Our target was the ribosomal protein bS18-alanine N-acetyltransferase from Chloroflexota.

Target sequence: MSMEIRRMTLEDLPAVIELDKLSFSLPWPERSFRFELTDNPASRCWVAEMDGRIVGMLVAWMLVDEAHIATLATHPDHRRQGIARKLLEHALRYMSREGAISSFLEVRESNAAAREMYRKFGYEETGRRKRYYKDTGEDAILMTLNGLDRYNT

Starting minibinder sequence: MNIIKFLYNKTQRFHELKVEYEKTGKEETLEEMQKVAEEFIEAYKKEVGDEEAEMTEALEELAEEAKKSAEGREKLLKLMKQAQFDLGRSQ

A model of the two together, with the target as the first chain:
């Protein structure tokens, strides 16, 4: 089974938008993904491709020395194949080489699978934003990873 | 230039000047850092208006602290990144 992680392009947007809708109750509109690819200099965007199909995507923002994971999704038909973990490792390694020393993210309190995956990378829960997700009123758990220079070795 | 790109460029420039000042101690570098911070805050304030007055006030307070100490400059940079992140998320 051959999988490739590569930079996202504008040609990927139809597949990325569909994937986002399948994955989240508050999907991003097309203009937001387009903004990330064309107008946001902080943006670092990847896709995972398998047999010519987009099976995962990640958008991150590199702000000086901080890597913010803005969104990460895998196609439901490809769950439990480690795609999300491979995307995250790729992104963190890339941004660490660019100078990132820490990473942040928000995750739904109820998303135990994602929280465990991030914990395995070494993220720690460092805060909470009450009623962060407007669709459910659910809190976000803030998670932080320090020591990204470990990926430079 | 859109506001996100403007703020990004100012944050990057502030960081570059901070690193340079730590190496050289040149007063002109510190003065340029102050100017960059003021430009960031002015643009941010125009964009968010009164809805983010607490963040704007915190940025202004840290800009004064940044004139006085390395710790103040570190705190201001961190807050500039947070302000930029919050605004970018709203896009």
């Amino acid at each position: 089974m051959s999988m490739e992680i590569r930079r996202m392009t504008l040609e990927d947007l139809p597949a990325v938008i569909e994937l986002d809708k399948l994955s989240f109750s508050l999907p991003w509109p097309e203009r937001s993904f387009r903004f990330e690819l064309t107008d946001n200099p902080a943006s670092r965007c990847w896709v995972a491709e398998m047999d010519g199909r987009i099976v995962g995507m990640l958008v991150a923002w590199m702000l000086v020395d901080e890597a913010h994971i803005a969104t990460l999704a895998t196609h439901p038909d490809h769950r439990r194949q480690g795609i999300a973990r491979k995307l995250l490792e790729h992104a963190l390694r890339y941004m660490s080489r660019e100078g990132a020393i820490s990473s942040f993210l928000e995750v739904r309190e109820s998303n135990a699978a994602a929280r465990e995956m991030y914990r395995k990378f070494g993220y720690e829960e460092t805060g909470r934003r009450k009623r962060y997700y407007k669709d459910t009123g659910e809190d976000a758990i803030l998670m932080t990873l320090n020591g990204l220079d470990r990926y430079n070795t | 230039m859109n506001i996100i790109k403007f703020l990004y460029n100012k944050t990057q420039r502030f960081h570059e000047l901070k690193v340079e000042y730590e190496k050289t101690g040149k007063e002109e570098t510190l003065e340029e850092m102050q100017k960059v911070a003021e430009e960031f805050i002015e643009a941010y304030k125009k964009e968010v208006g009164d809805e983010e007055a607490e963040m704007t006030e915190a940025l202004e307070e840290l800009a004064e602290e940044a004139k006085k100490s390395a710790e103040g400059r570190e705190k201001l940079l961190k807050l500039m990144k947070q302000a930029q992140f919050d605004l970018g998320r709203s896009q």

All structures and binding effects here were computed, and only experiments could confirm them.

## Mutant 1: positions 4 and 85

We began with Ile4→Val and Phe85→Met. Ile4, in the binder's first helix, lay against the target's Phe35, while Phe85, in its fourth helix, rested on the target's strand residues Trp61 and His68.

When we put these mutations into the binder, predicted affinity rose. Val4 still touched Phe35, and Met85 kept both old partners while reaching Leu63. Methionine's flexibility may have suited that surface, although the mutations came together and neither could take the credit. This mutant became the template, our best design so far and the basis for further changes.

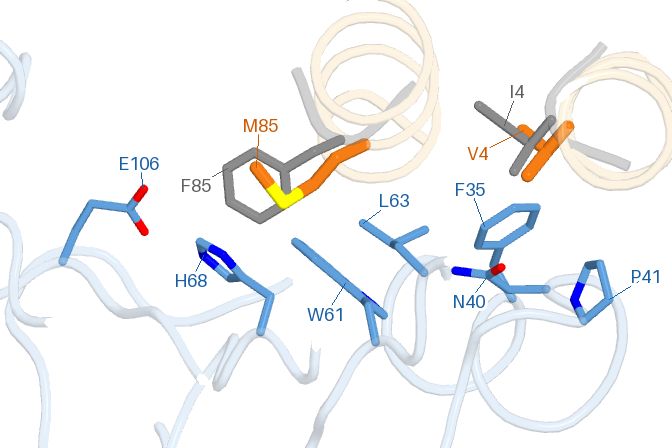
Phe85→Met and Ile4→Val, with old side chains in gray, new ones in orange, and target residues, including Phe35, Trp61, Leu63 and His68, in blue. Throughout, dashed lines are the polar contacts of just the one model drawn; some don't hold up in repeat predictions, and the text doesn't count them.

## Mutant 2: positions 5, 85 and 89

Next came Lys5→Glu, Met85→Tyr and Arg89→Gln. Lys5 touched the target's loop residue Pro41, and Met85 sat on Trp61, Leu63 and His68. Arg89, further along the fourth helix, leaned on the target's Trp61, hydrogen-bonded to His68 and Tyr132, and formed a salt bridge with Glu106.

The combination was expected to improve binding. Glu5 stayed on Pro41. Tyr85 added the target's Phe104 and hydrogen bonds to Glu66, while Gln89 traded arginine's contacts for a backbone hydrogen bond with the target's Trp28.

The binder also shifted, bringing its Asn2 onto Phe35 and its Tyr8 and Gln84 onto Leu63, and taking its Gln91 off Phe35. The benefit may have come from this new seating as much as from any one side chain. All three mutations entered the template.

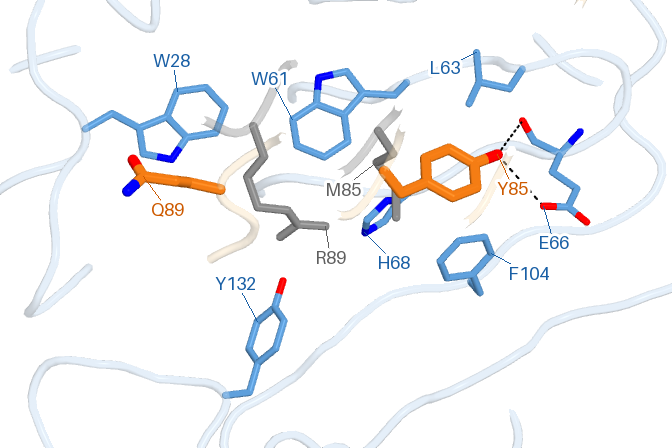
Met85→Tyr and Arg89→Gln beside the target's Trp28, Trp61, Glu66, His68, Phe104 and Tyr132.

## Mutant 3: position 85

Tyr85→Phe removed just a hydroxyl group. The tyrosine had lain against the target's Trp61, Leu63, His68 and Phe104, with hydrogen bonds to both the side chain and backbone of Glu66.

With this mutation applied, modelled binding was enhanced. Phe85 kept the packing and simply rested against Glu66. A hydroxyl must shed water to enter an interface, and perhaps its hydrogen bonds had not repaid that cost. We carried Phe85 forward.

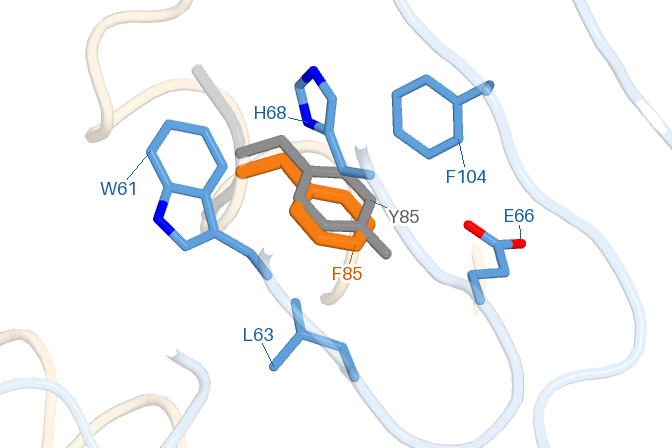
Tyr85→Phe among the target's Trp61, Leu63, Glu66, His68 and Phe104.

## Mutant 4: positions 2 and 85

Here we had Asn2→Lys and Phe85→Pro. Asn2, in the loop at the binder's start, touched the target's Phe35 and hydrogen-bonded to the backbone of Asp39. Phe85 covered the patch around Trp61 and His68.

With both in the binder, predicted affinity fell sharply. No reliable bound arrangement emerged, so there were no new contacts to read. Proline lacks the ring's reach and tends to disrupt helices, making it a plausible cause, but the loss of Asn2 could also have mattered. The template stayed.

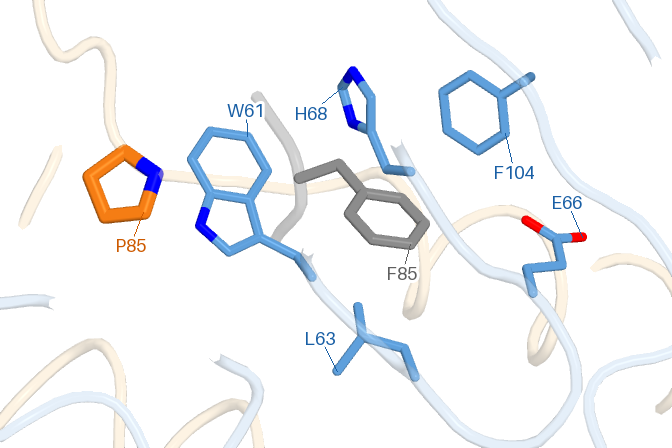
Phe85→Pro, overlaid on the template's pose, with the target's Trp61, Leu63, His68 and Phe104.

## Mutant 5: positions 8 and 81

This mutant combined Tyr8→Met and Lys81→Tyr. Tyr8, in the first helix, bridged the target's Pro41, Ala42 and Leu63. Lys81, in the fourth, lay along Leu63, Val64 and Glu66 and made salt bridges with Asp65 and Glu66.

The pair was expected to weaken binding greatly, and the binder could not be placed with confidence. Lysine offers a greasy stem and a positive tip, a natural match for a hydrophobic surface edged with acids. Losing that charge, the ring at position 8, or both could explain the result. We kept neither mutation.

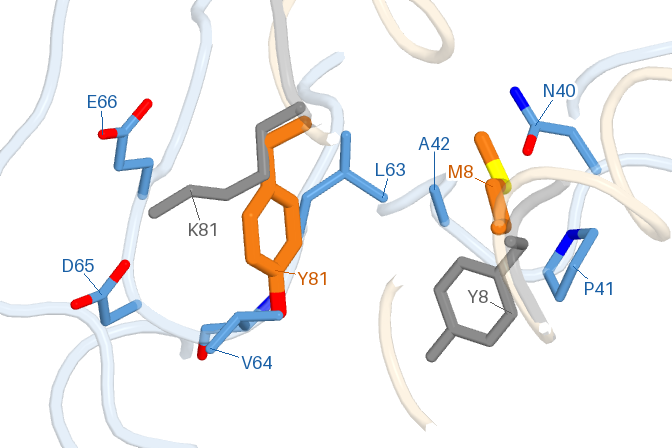
Lys81→Tyr and Tyr8→Met, overlaid on the template's pose, near the target's Pro41, Ala42, Leu63, Asp65 and Glu66.

## Mutant 6: positions 82 and 85

Then came Gln82→Tyr and Phe85→Tyr, both in the fourth helix. Gln82 only grazed the target's Phe104 and Arg129, while Phe85 occupied its patch around Trp61.

With these applied, computed binding was reduced. Tyr82 lay against Arg129 and hydrogen-bonded to it, and Tyr85 regained a hydrogen bond to the Glu66 backbone. So extra hydrogen bonds did not guarantee a better design. This agreed with the earlier preference for phenylalanine, though Tyr82 may have contributed. The template was unchanged.

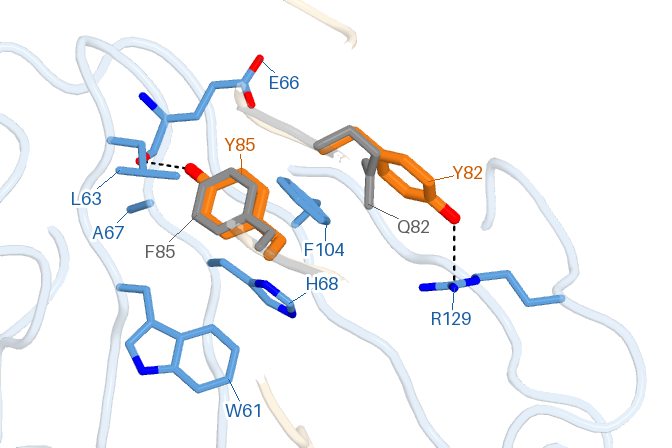
Phe85→Tyr and Gln82→Tyr with the target's Trp61, Glu66, His68, Phe104 and Arg129.

## Mutant 7: positions 8 and 86

Tyr8→Phe and Asp86→Glu were both conservative mutations. Tyr8 sat on the target's Pro41, Ala42 and Leu63, and Asp86, in the fourth helix, formed a salt bridge with the target's Arg129.

When we introduced them, predicted affinity dropped. Phe8 kept the same partners, whereas Glu86 touched Arg129 without the salt bridge. The longer acid may have misplaced its charge, although a role for the missing tyrosine hydroxyl could not be excluded. Both mutations were set aside.

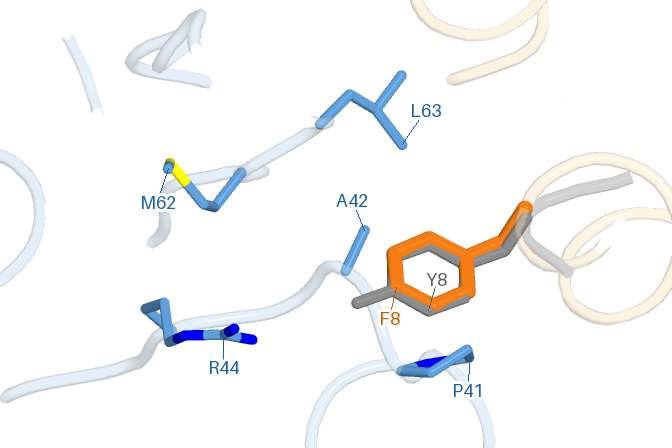
Tyr8→Phe beside the target's Pro41, Ala42 and Leu63.

## Mutant 8: positions 4, 82 and 85

We moved on to Val4→Ile, Gln82→Lys and Phe85→Trp. Val4 touched the target's Phe35, Gln82 skimmed Phe104 and Arg129, and Phe85 lay on the strands around His68.

This set was expected to weaken binding. Ile4 remained on Phe35, and Lys82 found no stable partner. Trp85 added the target's Met62 and a hydrogen bond to Glu66. Elsewhere, the binder's Thr11 reached Leu63 and its Ser90 made a backbone hydrogen bond with Tyr132.

These added contacts did not explain the decline. Possibly tryptophan was too bulky, or lysine was unwelcome near the positive Arg129. We stayed with the template.

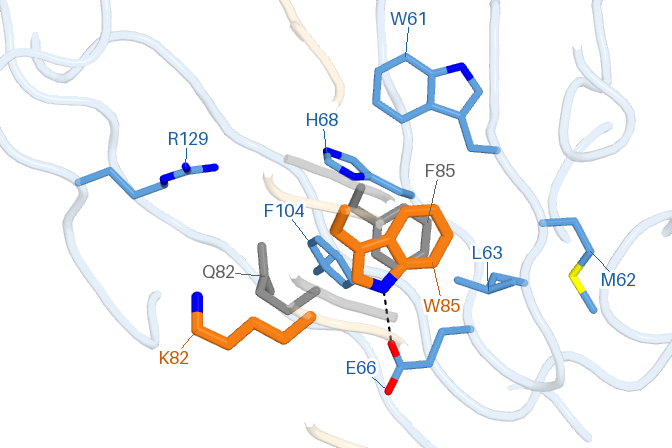
Phe85→Trp and Gln82→Lys near the target's Trp61, Met62, Glu66, His68 and Arg129.

## Mutant 9: position 2

Asn2→Tyr came alone. Recall that the asparagine touched the target's Phe35 and hydrogen-bonded to the backbone of Asp39.

With it applied, modelled binding was greatly reduced. Tyr2 made no lasting contact with the target. A small polar side chain probably suited this spot at the end of the target's helix better than a large ring did. This also suggested that proline need not have been solely responsible in mutant 4. Asn2 stayed.

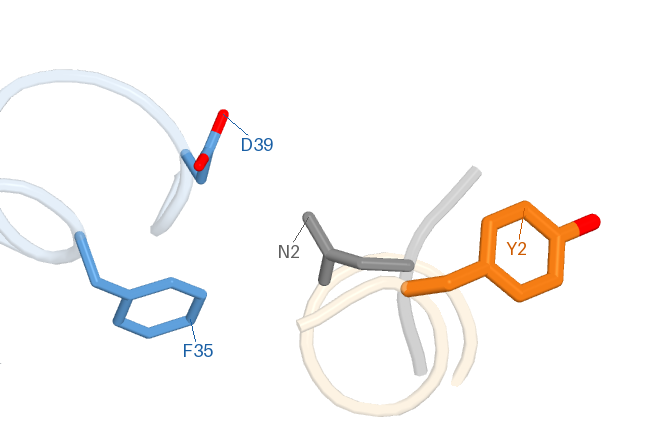
Asn2→Tyr with the target's Phe35 and Asp39.

## Mutant 10: positions 5, 81 and 89

Next were Glu5→Arg, Lys81→Asn and Gln89→Gly. Glu5 touched the target's Pro41, Lys81 paired with Asp65 and Glu66, and Gln89 had its backbone hydrogen bond with Trp28.

When these went into the binder, predicted affinity fell steeply, and no trustworthy complex emerged. As in mutant 5, the positive charge at position 81 was gone. But glycine can also loosen a helix, and position 5 had reversed its charge, so the cause remained uncertain. None was carried forward.

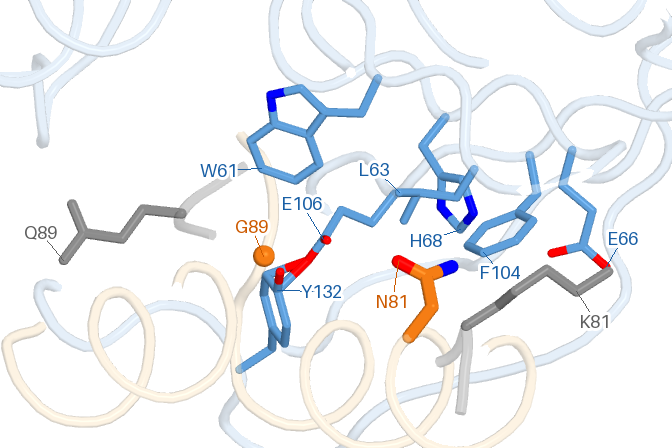
Lys81→Asn and Gln89→Gly with the target's Trp61, Leu63, Glu66, Glu106 and Tyr132.

## Mutant 11: positions 4, 5 and 91

This mutant carried Val4→Ile, Glu5→Ala and Gln91→Leu. Val4 touched the target's Phe35, and Glu5 its Pro41. Gln91, the binder's last residue, nestled against the target's Phe24, Trp28 and Thr71, with hydrogen bonds to Asp20, Thr71 and the backbones of Leu26 and Ala70.

The trio was expected to weaken binding substantially. Ile4 and Ala5 kept the old partners, but Leu91 merely brushed the target's Ser32. The binder's Gln89 moved from Trp28 to Trp61, and its Ser90 lost hold of Ala70 and Glu106. The tail's lost contacts offered one explanation, but three simultaneous mutations could not establish it. The template stood.

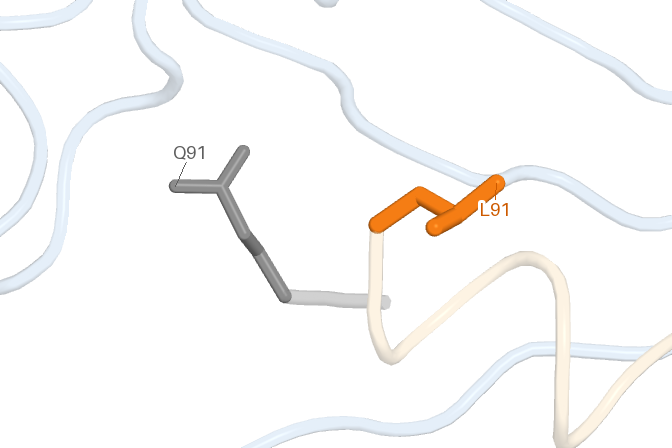
Gln91→Leu, with the template overlaid on the mutant's pose and no target residue near enough to draw.

## Mutant 12: positions 4 and 91

Now we took Val4→Ile and Gln91→Leu together. Again, Val4 started on the target's Phe35, and Gln91 in its polar network around Asp20 and Thr71.

With these two applied, computed binding was enhanced. Leu91 still only brushed Ser32, but the binder shifted. Ile4 now touched both Phe35 and Trp61, and the binder's Lys78 gained a salt bridge with Glu66. Phe85 exchanged Leu63 and Glu66 for Ala70, while Asn2 left Phe35. The new seating may have outweighed the loss of Gln91's network, which was evidently dispensable.

Notice that this mutant differed from the previous one only in having glutamate rather than alanine at position 5. Glu5 therefore mattered greatly to the prediction here, although contacts did not reveal why, since both residues touched Pro41. This became the template.

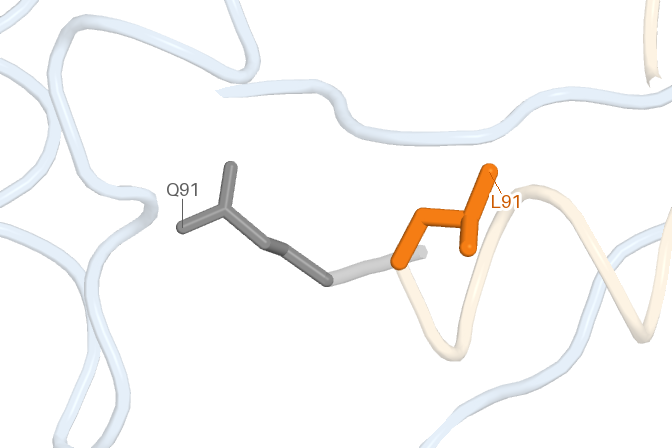
Gln91→Leu, with the preceding template overlaid on the mutant's pose and no target residue within drawing range.

## Mutant 13: position 84

Gln84→Ala shortened a fourth-helix side chain that lay against the target's Leu63.

When we made this mutation, predicted affinity fell. Ala84 no longer reached Leu63 and only grazed Trp61. Even a polar residue can supply useful packing through its carbon stem, and that was probably what we lost. We retained Gln84.

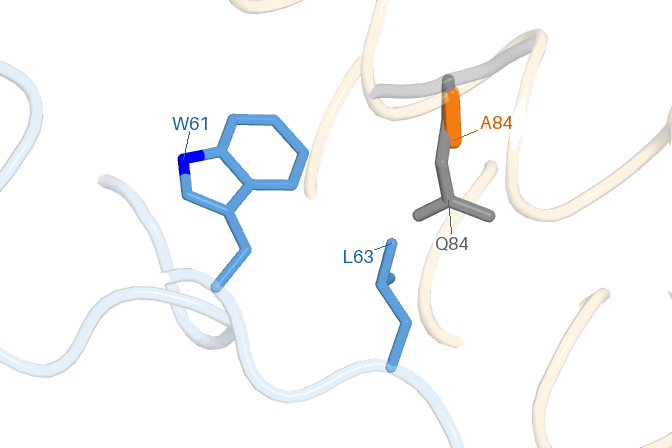
Gln84→Ala beside the target's Trp61 and Leu63.

## Mutant 14: position 4

Ile4→Lys placed a charge where isoleucine had touched the target's Phe35 and Trp61.

It was expected to weaken binding severely. Lys4 kept Phe35 but lost Trp61. The binder's Gln89 gained a hydrogen bond to Tyr132, but the salt bridge from Lys78 to Glu66 disappeared, as did Phe85's contact with Ala70. These aromatic target residues seemed to prefer a compact hydrophobic neighbour such as valine or isoleucine. Ile4 remained.

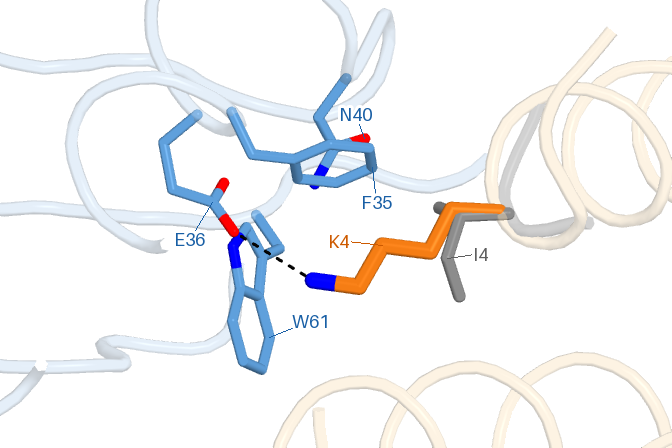
Ile4→Lys with the target's Phe35, Glu36, Asn40 and Trp61.

## Mutant 15: position 85

Phe85→Ala removed the ring that rested on the target's Trp61, His68 and Ala70.

With it applied, modelled binding was sharply reduced. Ala85 had no consistent partner, and the binder moved, separating its Ile4 from Trp61, Tyr8 from Leu63 and Lys78 from Glu66. Because alanine suits helices, the likely cause was the loss of an anchor that had positioned both contacting helices. We kept Phe85.

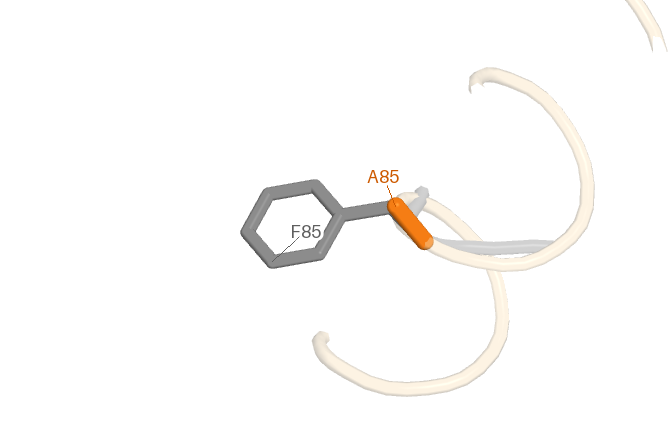
Phe85→Ala, with the template overlaid on the mutant's pose and no target residue close enough to show.

## The design we ended with

The best design overall was mutant 12: MNIIEFLYNKTQRFHELKVEYEKTGKEETLEEMQKVAEEFIEAYKKEVGDEEAEMTEALEELAEEAKKSAEGREKLLKLMKQAQFDLGQSL

Its interface was modelled with confidence, and its predicted binding was far better than at the start. Positions 4 and 85 had returned to their original residues, leaving Lys5→Glu, Arg89→Gln and Gln91→Leu as the net changes.

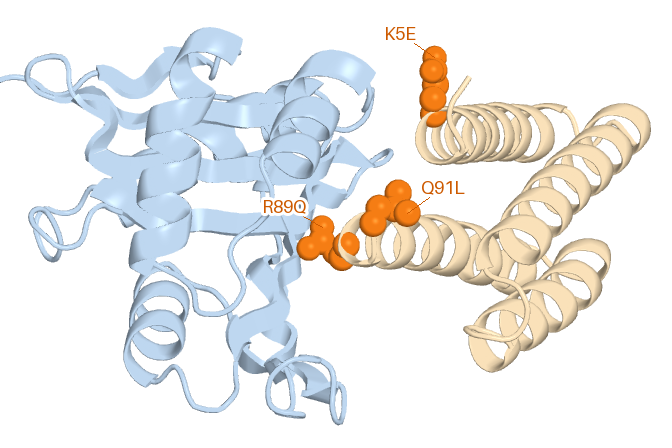
The final complex, with the target in pale blue, the binder in pale orange, and side chains that differ from the start as orange spheres.

So what did this target want? The predictions favored a binder anchored by hydrophobic side chains: Phe85 on the target's Trp61, His68 and Ala70, and Ile4 against Phe35 and Trp61. They also favored the small, polar Asn2 at the Asp39 backbone, Glu5 beside Pro41, and enough length at position 84 to reach Leu63.

With less certainty, since these changed only in combination, they favored Tyr8 across Pro41, Ala42 and Leu63, the positive Lys81 beside Asp65 and Glu66, and the short acid Asp86 opposite Arg129. The binder's Gln12 and His15 at Val64, and Lys78 at Glu66, completed the interface but were never mutated.

The predictions argued against a large ring at position 2, lysine at 4, alanine at 5 or 84, and either removing the ring at 85 for alanine or adding a hydroxyl to it. Throughout, they appeared to reward well-seated helices more than additional hydrogen bonds.